Reading a minibinder's interface with FlgN, one swap at a time

A lone phenylalanine sits amid a helical surface of FlgN, a flagellar protein from Nitrobacteraceae, with leucines, methionines and charged residues around it. Facing it is a 68-residue minibinder with three helices.

The target sequence: MSDQADLEKKAIEALLHYRKALATVESLEQAEASARRAMTGMLPDLERAILEDCALSVKDNLFQTGLAAVSRSNEAWDALSKATTRLEVARQALVALEQQPGYIPGVSKVAA

The starting binder: SSNLSPKEEEEALKKKLGKRIEIFLKNLKDPKVIAAIGKWLGGDPKALDAFIKKATKLANIFLEEIKQ

The two are predicted to dock like this:
């Protein structure tokens, strides 16, 4: 296989890895933000449930949601740390390919 | 269920809620949970302490309510 075709294959593979890593980070950031909103809203909801003497099922759901939000946030945060590292590694791989002799300008621009 | 009166259904729900409140109170002492809440509050130790104290107080109010 020619050096040109091999370099093109490597560039396409690096680009796909970068895009996948980025999508993973964005998904985890959204999950963490959603869990944060659920937990920070819990105290006002508990106060309102006391004031309005809400149904027992409403009170049960508030505690269930709060517990689930904490668990989801911790899982997302741990995963986000690893995903961010992988994204940086993927970005560095693209930069390294752009510095290779025979690099074809424009492959990375298609990913942008 | 069709086998439970409205009062029996209420008591079953109080028992379930009581268990969740106890788990919630235990979690407010868990270092992993405290750390997560601290991150959400911007790392301010006074805000974290206030949040934990208020959450504990509110949870205990509900726990006492269902014991009656």

All structures and binding changes here come from computer prediction, not from laboratory measurement. Each round makes one swap in the parent sequence, meaning the best binder so far.

Is the binder likely to gain or lose affinity with tyrosine in place of Leu13? Likely neither; predicted affinity holds. On the first helix, leucine rests against the target's Leu56 and Ser57. Tyrosine keeps Leu56 and hydrogen bonds to Asp60, but the binder's Lys16 loses its salt bridge to that aspartate, perhaps an even trade. Leucine stays.

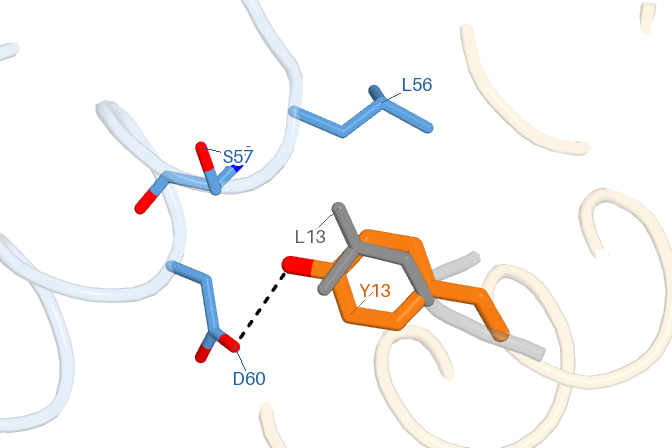
Tyrosine in place of Leu13, with the old side chain gray, the new one orange, and target Leu56, Ser57 and Asp60 blue. The close-ups each come from a single predicted structure, whose polar contacts are dashed; the discussion ignores those that don't recur across predictions.

Does arginine in place of Ala36 leave affinity unchanged? No, predicted affinity rises sharply. This second-helix alanine only grazes the target's Asn74, whereas arginine hydrogen bonds to Ser73 and Asn74 and lies against Trp77. The longer, polar side chain seems to engage surface that a methyl group cannot reach. Arg36 joins the parent sequence.

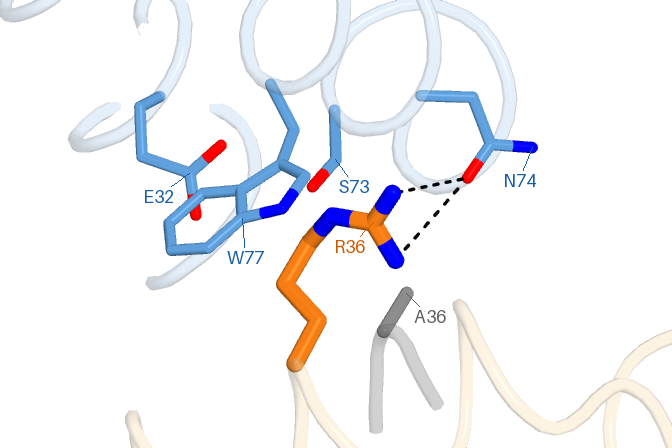
Arginine in place of Ala36, with target Ser73, Asn74 and Trp77.

Does glutamine in place of the binder's Arg36 compromise binding? No, modelled binding is intact. Glutamine gives up the target's Ser73 and Asn74 but stays against Trp77 and hydrogen bonds to it, so a positive charge appears unnecessary here. With no gain, arginine remains.

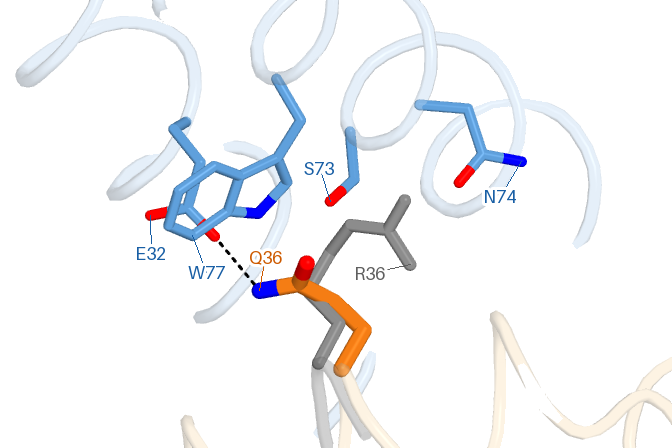
Glutamine in place of binder Arg36, with target Ser73, Asn74 and Trp77.

Does the binder gain or lose affinity with isoleucine in place of Leu58? It is predicted to lose affinity. This third-helix leucine nestles against the target's Leu43, Leu46 and Glu47. Isoleucine trades Leu43 for Ile50, and the binder's Arg36 lets go of target Ser73. Branching nearer the backbone may fit this patch less well, and leucine is kept.

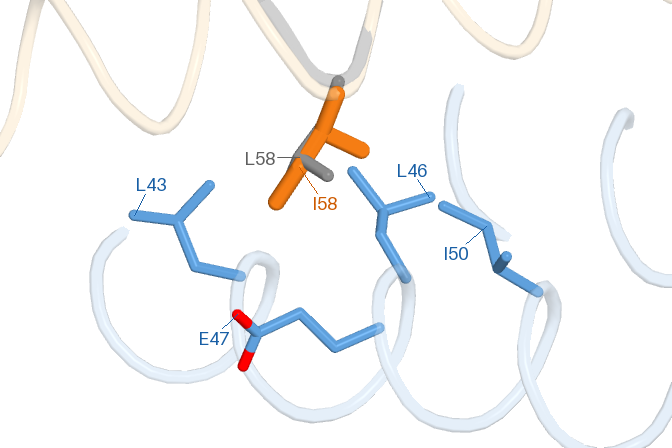
Isoleucine in place of Leu58, with target Leu43, Leu46, Glu47 and Ile50.

With leucine in place of Ile21, does the binder become less sticky? Yes, it is predicted to be far less sticky. Isoleucine meets the target's Phe63 from the first helix, but the leucine variant cannot be placed reliably on the target, leaving no new contacts to explain the loss. Side-chain shape may matter for meeting the ring or for the binder's own fold. Isoleucine stays.

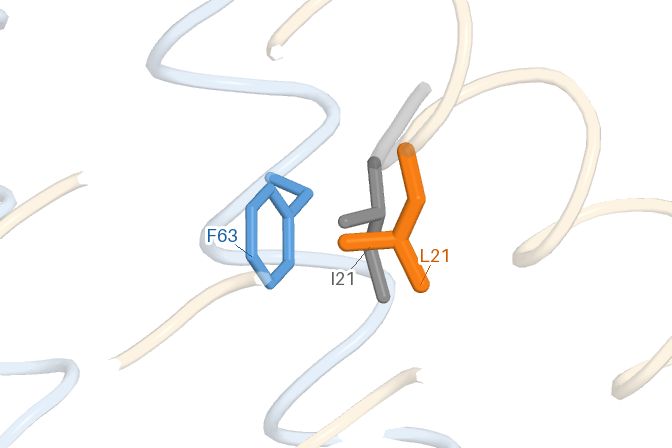
Leucine in place of Ile21, with target Phe63.

Should we expect valine in place of Phe62 to change binding? Yes, for the better, according to the prediction. The third-helix ring touches the target's Leu46, Ala49, Ile50, Lys59 and Phe63. Valine drops Leu46 and Ala49, while the binder's Leu17, Phe51 and Ala55 pick up target Leu56, Thr40 and Leu43, respectively. Less bulk may let the helices settle more comfortably. Val62 enters the parent sequence.

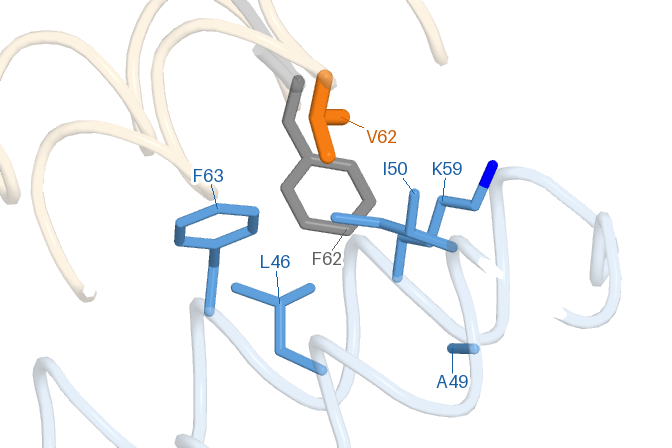
Valine in place of Phe62, with target Leu46, Ala49, Ile50, Lys59 and Phe63.

Is arginine in place of Lys54 likely to raise or lower affinity? Likely neither; computed affinity holds. Both form a salt bridge from the third helix to the target's Glu47, and losing lysine's contact with Leu43 seems to cost little. Lysine is retained.

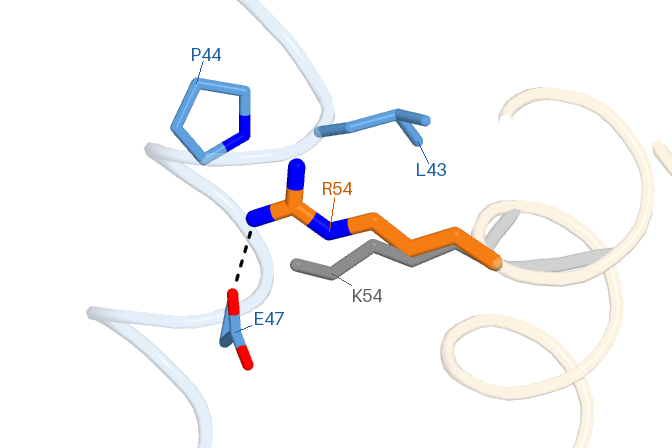
Arginine in place of Lys54, with target Leu43, Pro44 and Glu47.

Does tyrosine in place of Trp40 leave affinity intact? Yes, predicted affinity is about the same. This second-helix tryptophan hydrogen bonds to the target's Glu32 and touches its Arg36, Met39 and Ser73. Tyrosine instead lies along target Arg36, Arg37 and Thr40, apparently a comparable resting place for a ring. The parent sequence is unchanged.

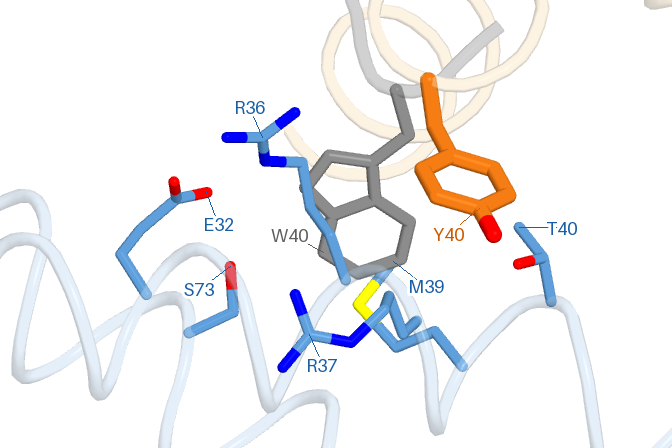
Tyrosine in place of Trp40, with target Glu32, Arg36, Arg37, Met39, Thr40 and Ser73.

Does glutamine in place of Ile66 compromise binding? No, binding is expected to hold. Near the end of the third helix, isoleucine touches the target's Leu56, while glutamine finds no lasting partner. That hydrophobic contact looks dispensable, though isoleucine stays.

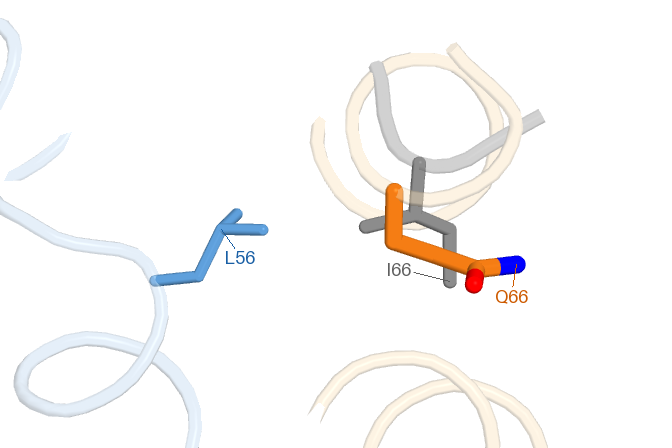
Glutamine in place of Ile66, with target Leu56.

Does phenylalanine in place of Leu17 add or cost affinity? Neither, in the prediction. Leucine meets the target's Leu56, Asp60 and Phe63 from the first helix. The ring trades Phe63 for Ser57, and the binder's Leu13 loses its hold on the same stretch, suggesting that extra bulk merely displaces a neighbour. Leucine remains.

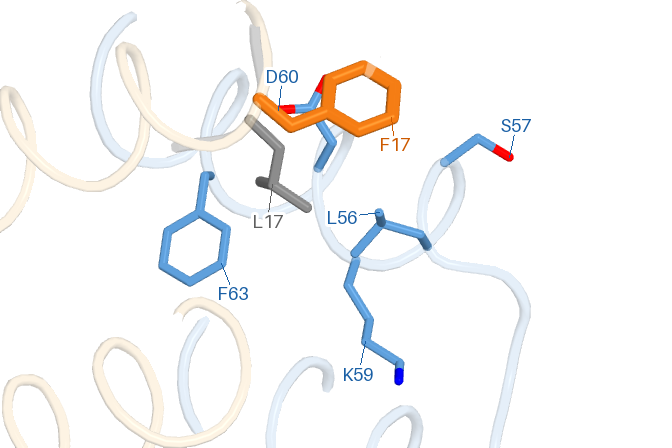
Phenylalanine in place of Leu17, with target Leu56, Ser57, Asp60 and Phe63.

With tyrosine in place of Phe51, is the binder less sticky? No, it is modelled as about equally sticky. Both rings reach the target's Met39 and Leu43 from the third helix. Tyrosine adds a hydrogen bond to the Met39 backbone but loses Thr40, and the cost of drawing its hydroxyl out of water may offset the bond. Phenylalanine is kept.

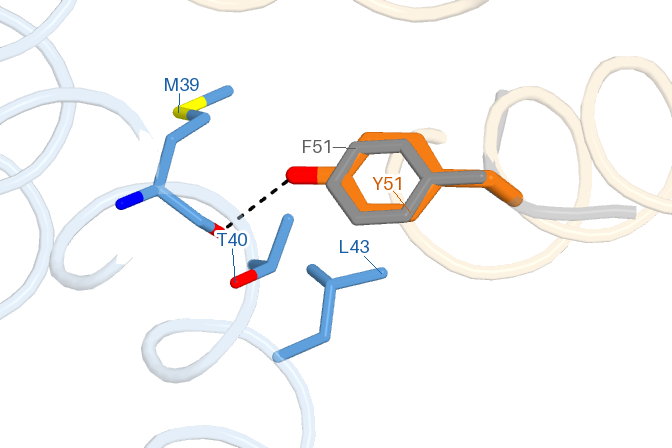
Tyrosine in place of Phe51, with target Met39, Thr40 and Leu43.

Should we expect asparagine in place of the binder's Arg36 to change binding? No, it is predicted to leave it intact. Arginine hydrogen bonds to the target's Ser73 and Asn74, while the shorter amide keeps Asn74 and still touches Trp77. Again a neutral polar group seems sufficient, and arginine carries on.

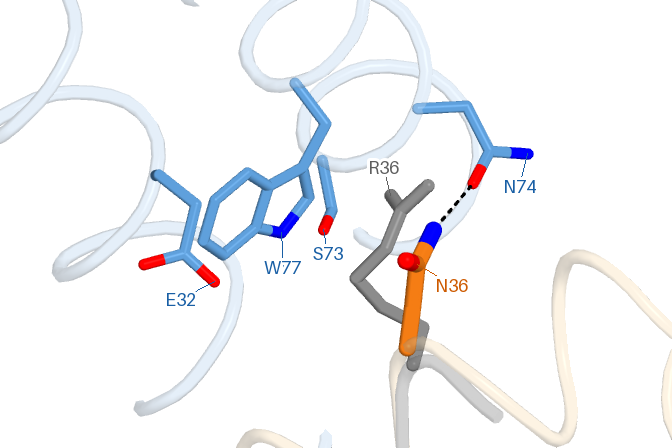
Asparagine in place of binder Arg36, with target Ser73, Asn74 and Trp77.

Is affinity likely to rise or fall with threonine in place of Leu17? Likely neither; modelled affinity holds. Threonine gives up leucine's contacts with the target's Leu56 and Phe63 but hydrogen bonds to Asp60, which may compensate. The swap is not carried forward.

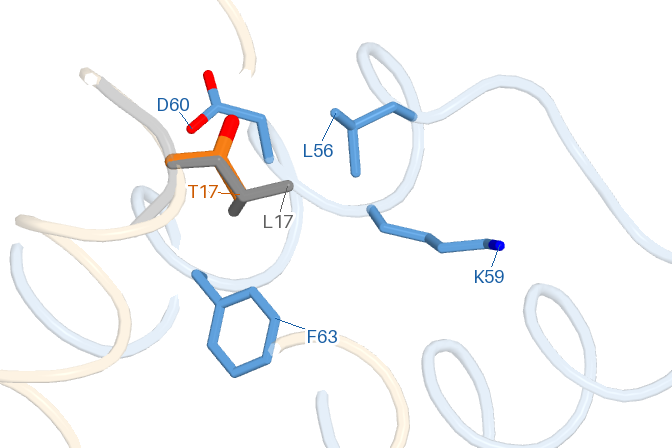
Threonine in place of Leu17, with target Leu56, Asp60 and Phe63.

Does glutamate in place of Lys16 leave affinity intact? Yes, computed affinity barely moves. Reversing this first-helix charge removes a salt bridge to the target's Asp60, and glutamate makes no consistent contact. The bridge may matter little because the binder's Arg20 also pairs with that aspartate. Lysine stays.

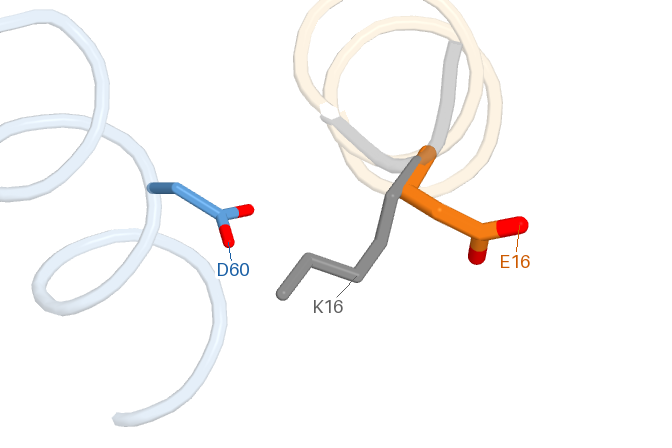
Glutamate in place of Lys16, with target Asp60.

Does glutamine in place of Trp40 compromise binding? It doesn't; it is predicted to strengthen it. Leaving tryptophan's contacts with the target's Glu32, Met39 and Ser73, glutamine lies along target Arg36, Arg37 and Thr40 and hydrogen bonds to that Arg36. Tyrosine reaches the same residues without a gain, so the hydrogen bond or the slimmer, flexible side chain may be the difference. Gln40 joins the parent sequence.

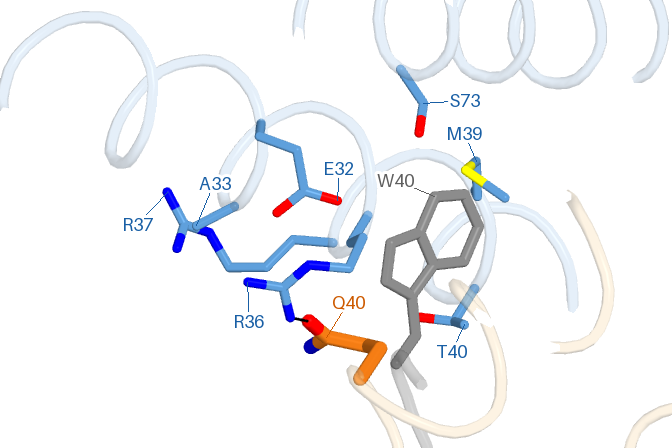
Glutamine in place of Trp40, with target Glu32, Arg36, Arg37, Met39, Thr40 and Ser73.

Does the binder gain or lose affinity with leucine in place of Ile37? Neither; predicted affinity is unchanged. Either isomer meets the target's Met39 from the second helix, and methionine's flexibility may accommodate both. A new contact between binder Leu41 and target Thr40 brings no evident benefit, so isoleucine remains.

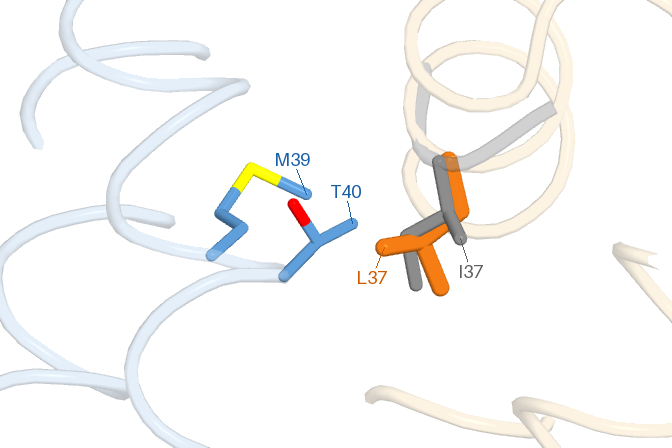
Leucine in place of Ile37, with target Met39 and Thr40.

With serine in place of Asn27, does the binder become less sticky? No, it is expected to be about as sticky. This first-helix asparagine only brushes the target's Leu67 and Val70, and the shorter serine has no regular partner. There is probably little to lose, and asparagine is kept.

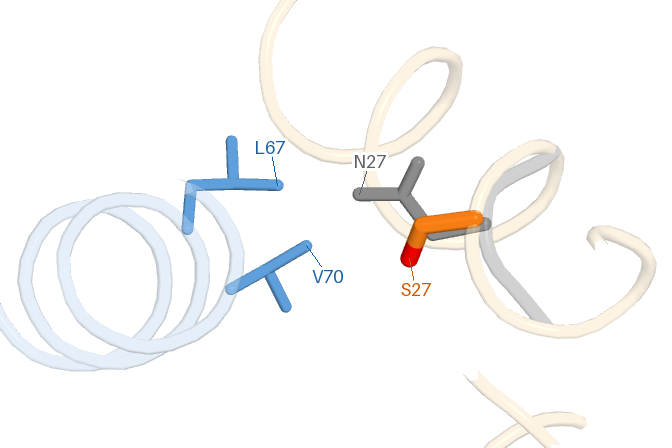
Serine in place of Asn27, with target Leu67 and Val70.

Should we expect lysine in place of Ile23 to change binding? No, computed binding stays intact. Both side chains lean on the target's Leu67 from the first helix, with lysine's hydrocarbon stem presumably standing in for isoleucine. The parent sequence stands.

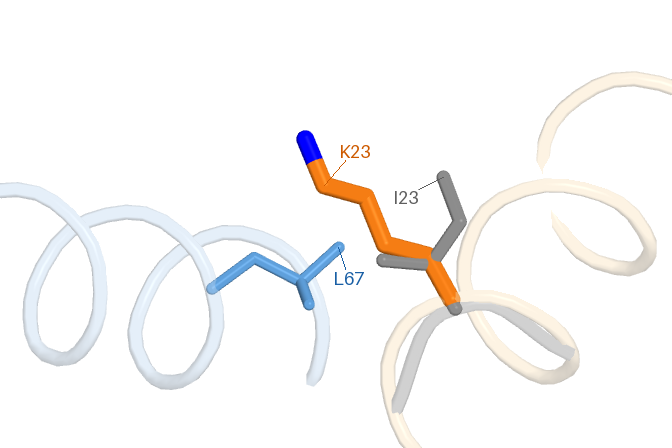
Lysine in place of Ile23, with target Leu67.

Is threonine in place of the binder's Arg36 likely to raise or lower affinity? Likely neither; predicted affinity holds. Threonine loses the target's Ser73, Asn74 and Trp77, keeps contact with the target's own Arg36 and picks up Met39, which binder Ile37 releases. With Gln40 present, at least, reaching Trp77 appears optional. Arginine is retained.

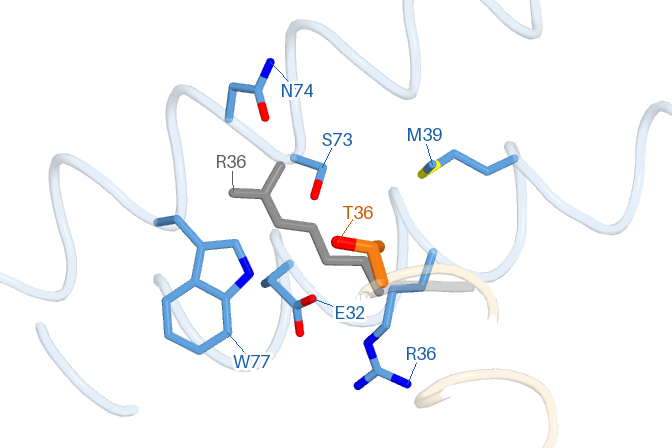
Threonine in place of binder Arg36, with target Arg36, Met39, Ser73, Asn74 and Trp77.

The best design of the series carries arginine in place of Ala36, glutamine in place of Trp40 and valine in place of Phe62. It is predicted to bind far better than the start, and its interface is modelled with confidence.

Its sequence: SSNLSPKEEEEALKKKLGKRIEIFLKNLKDPKVIARIGKQLGGDPKALDAFIKKATKLANIVLEEIKQ

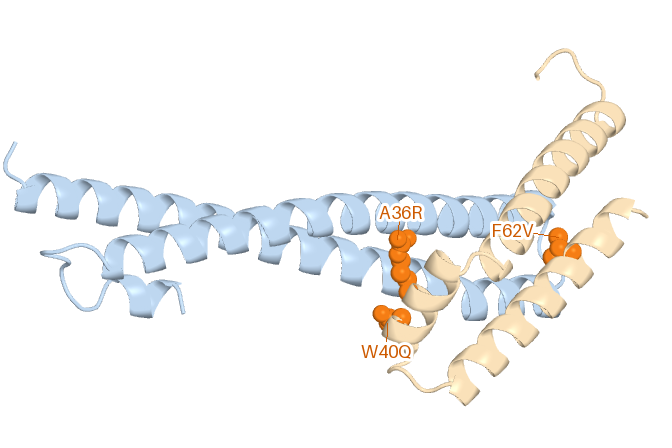
The final complex, with the target pale blue, the binder pale orange and the side chains that differ from the start as orange spheres.

For this target, the predictions favor a hydrophobic centre with well-fitted shapes. The binder's Ile21, Phe24 and Val62 gather around the target's Phe63, while binder Phe51 and Leu58 cover the patch around target Leu43. Isoleucine is preferred at binder position 21, leucine at 58 and a compact valine at 62.

Around that centre, they favor polar side chains on the binder's second helix: glutamine at 40, facing the target's Arg36, and something larger and more polar than alanine at 36, where glutamine, asparagine and threonine each match arginine in the settings tried. Binder Arg20 and Lys54 pair with target Asp60 and Glu47, though no round removes either charge. Binder positions 13, 16, 17, 23, 27, 37 and 66 tolerate the swaps made there. The choices to avoid are alanine at 36, aromatic rings at 40 and 62, and the seemingly mild exchange of leucine and isoleucine at 58 and, above all, at 21.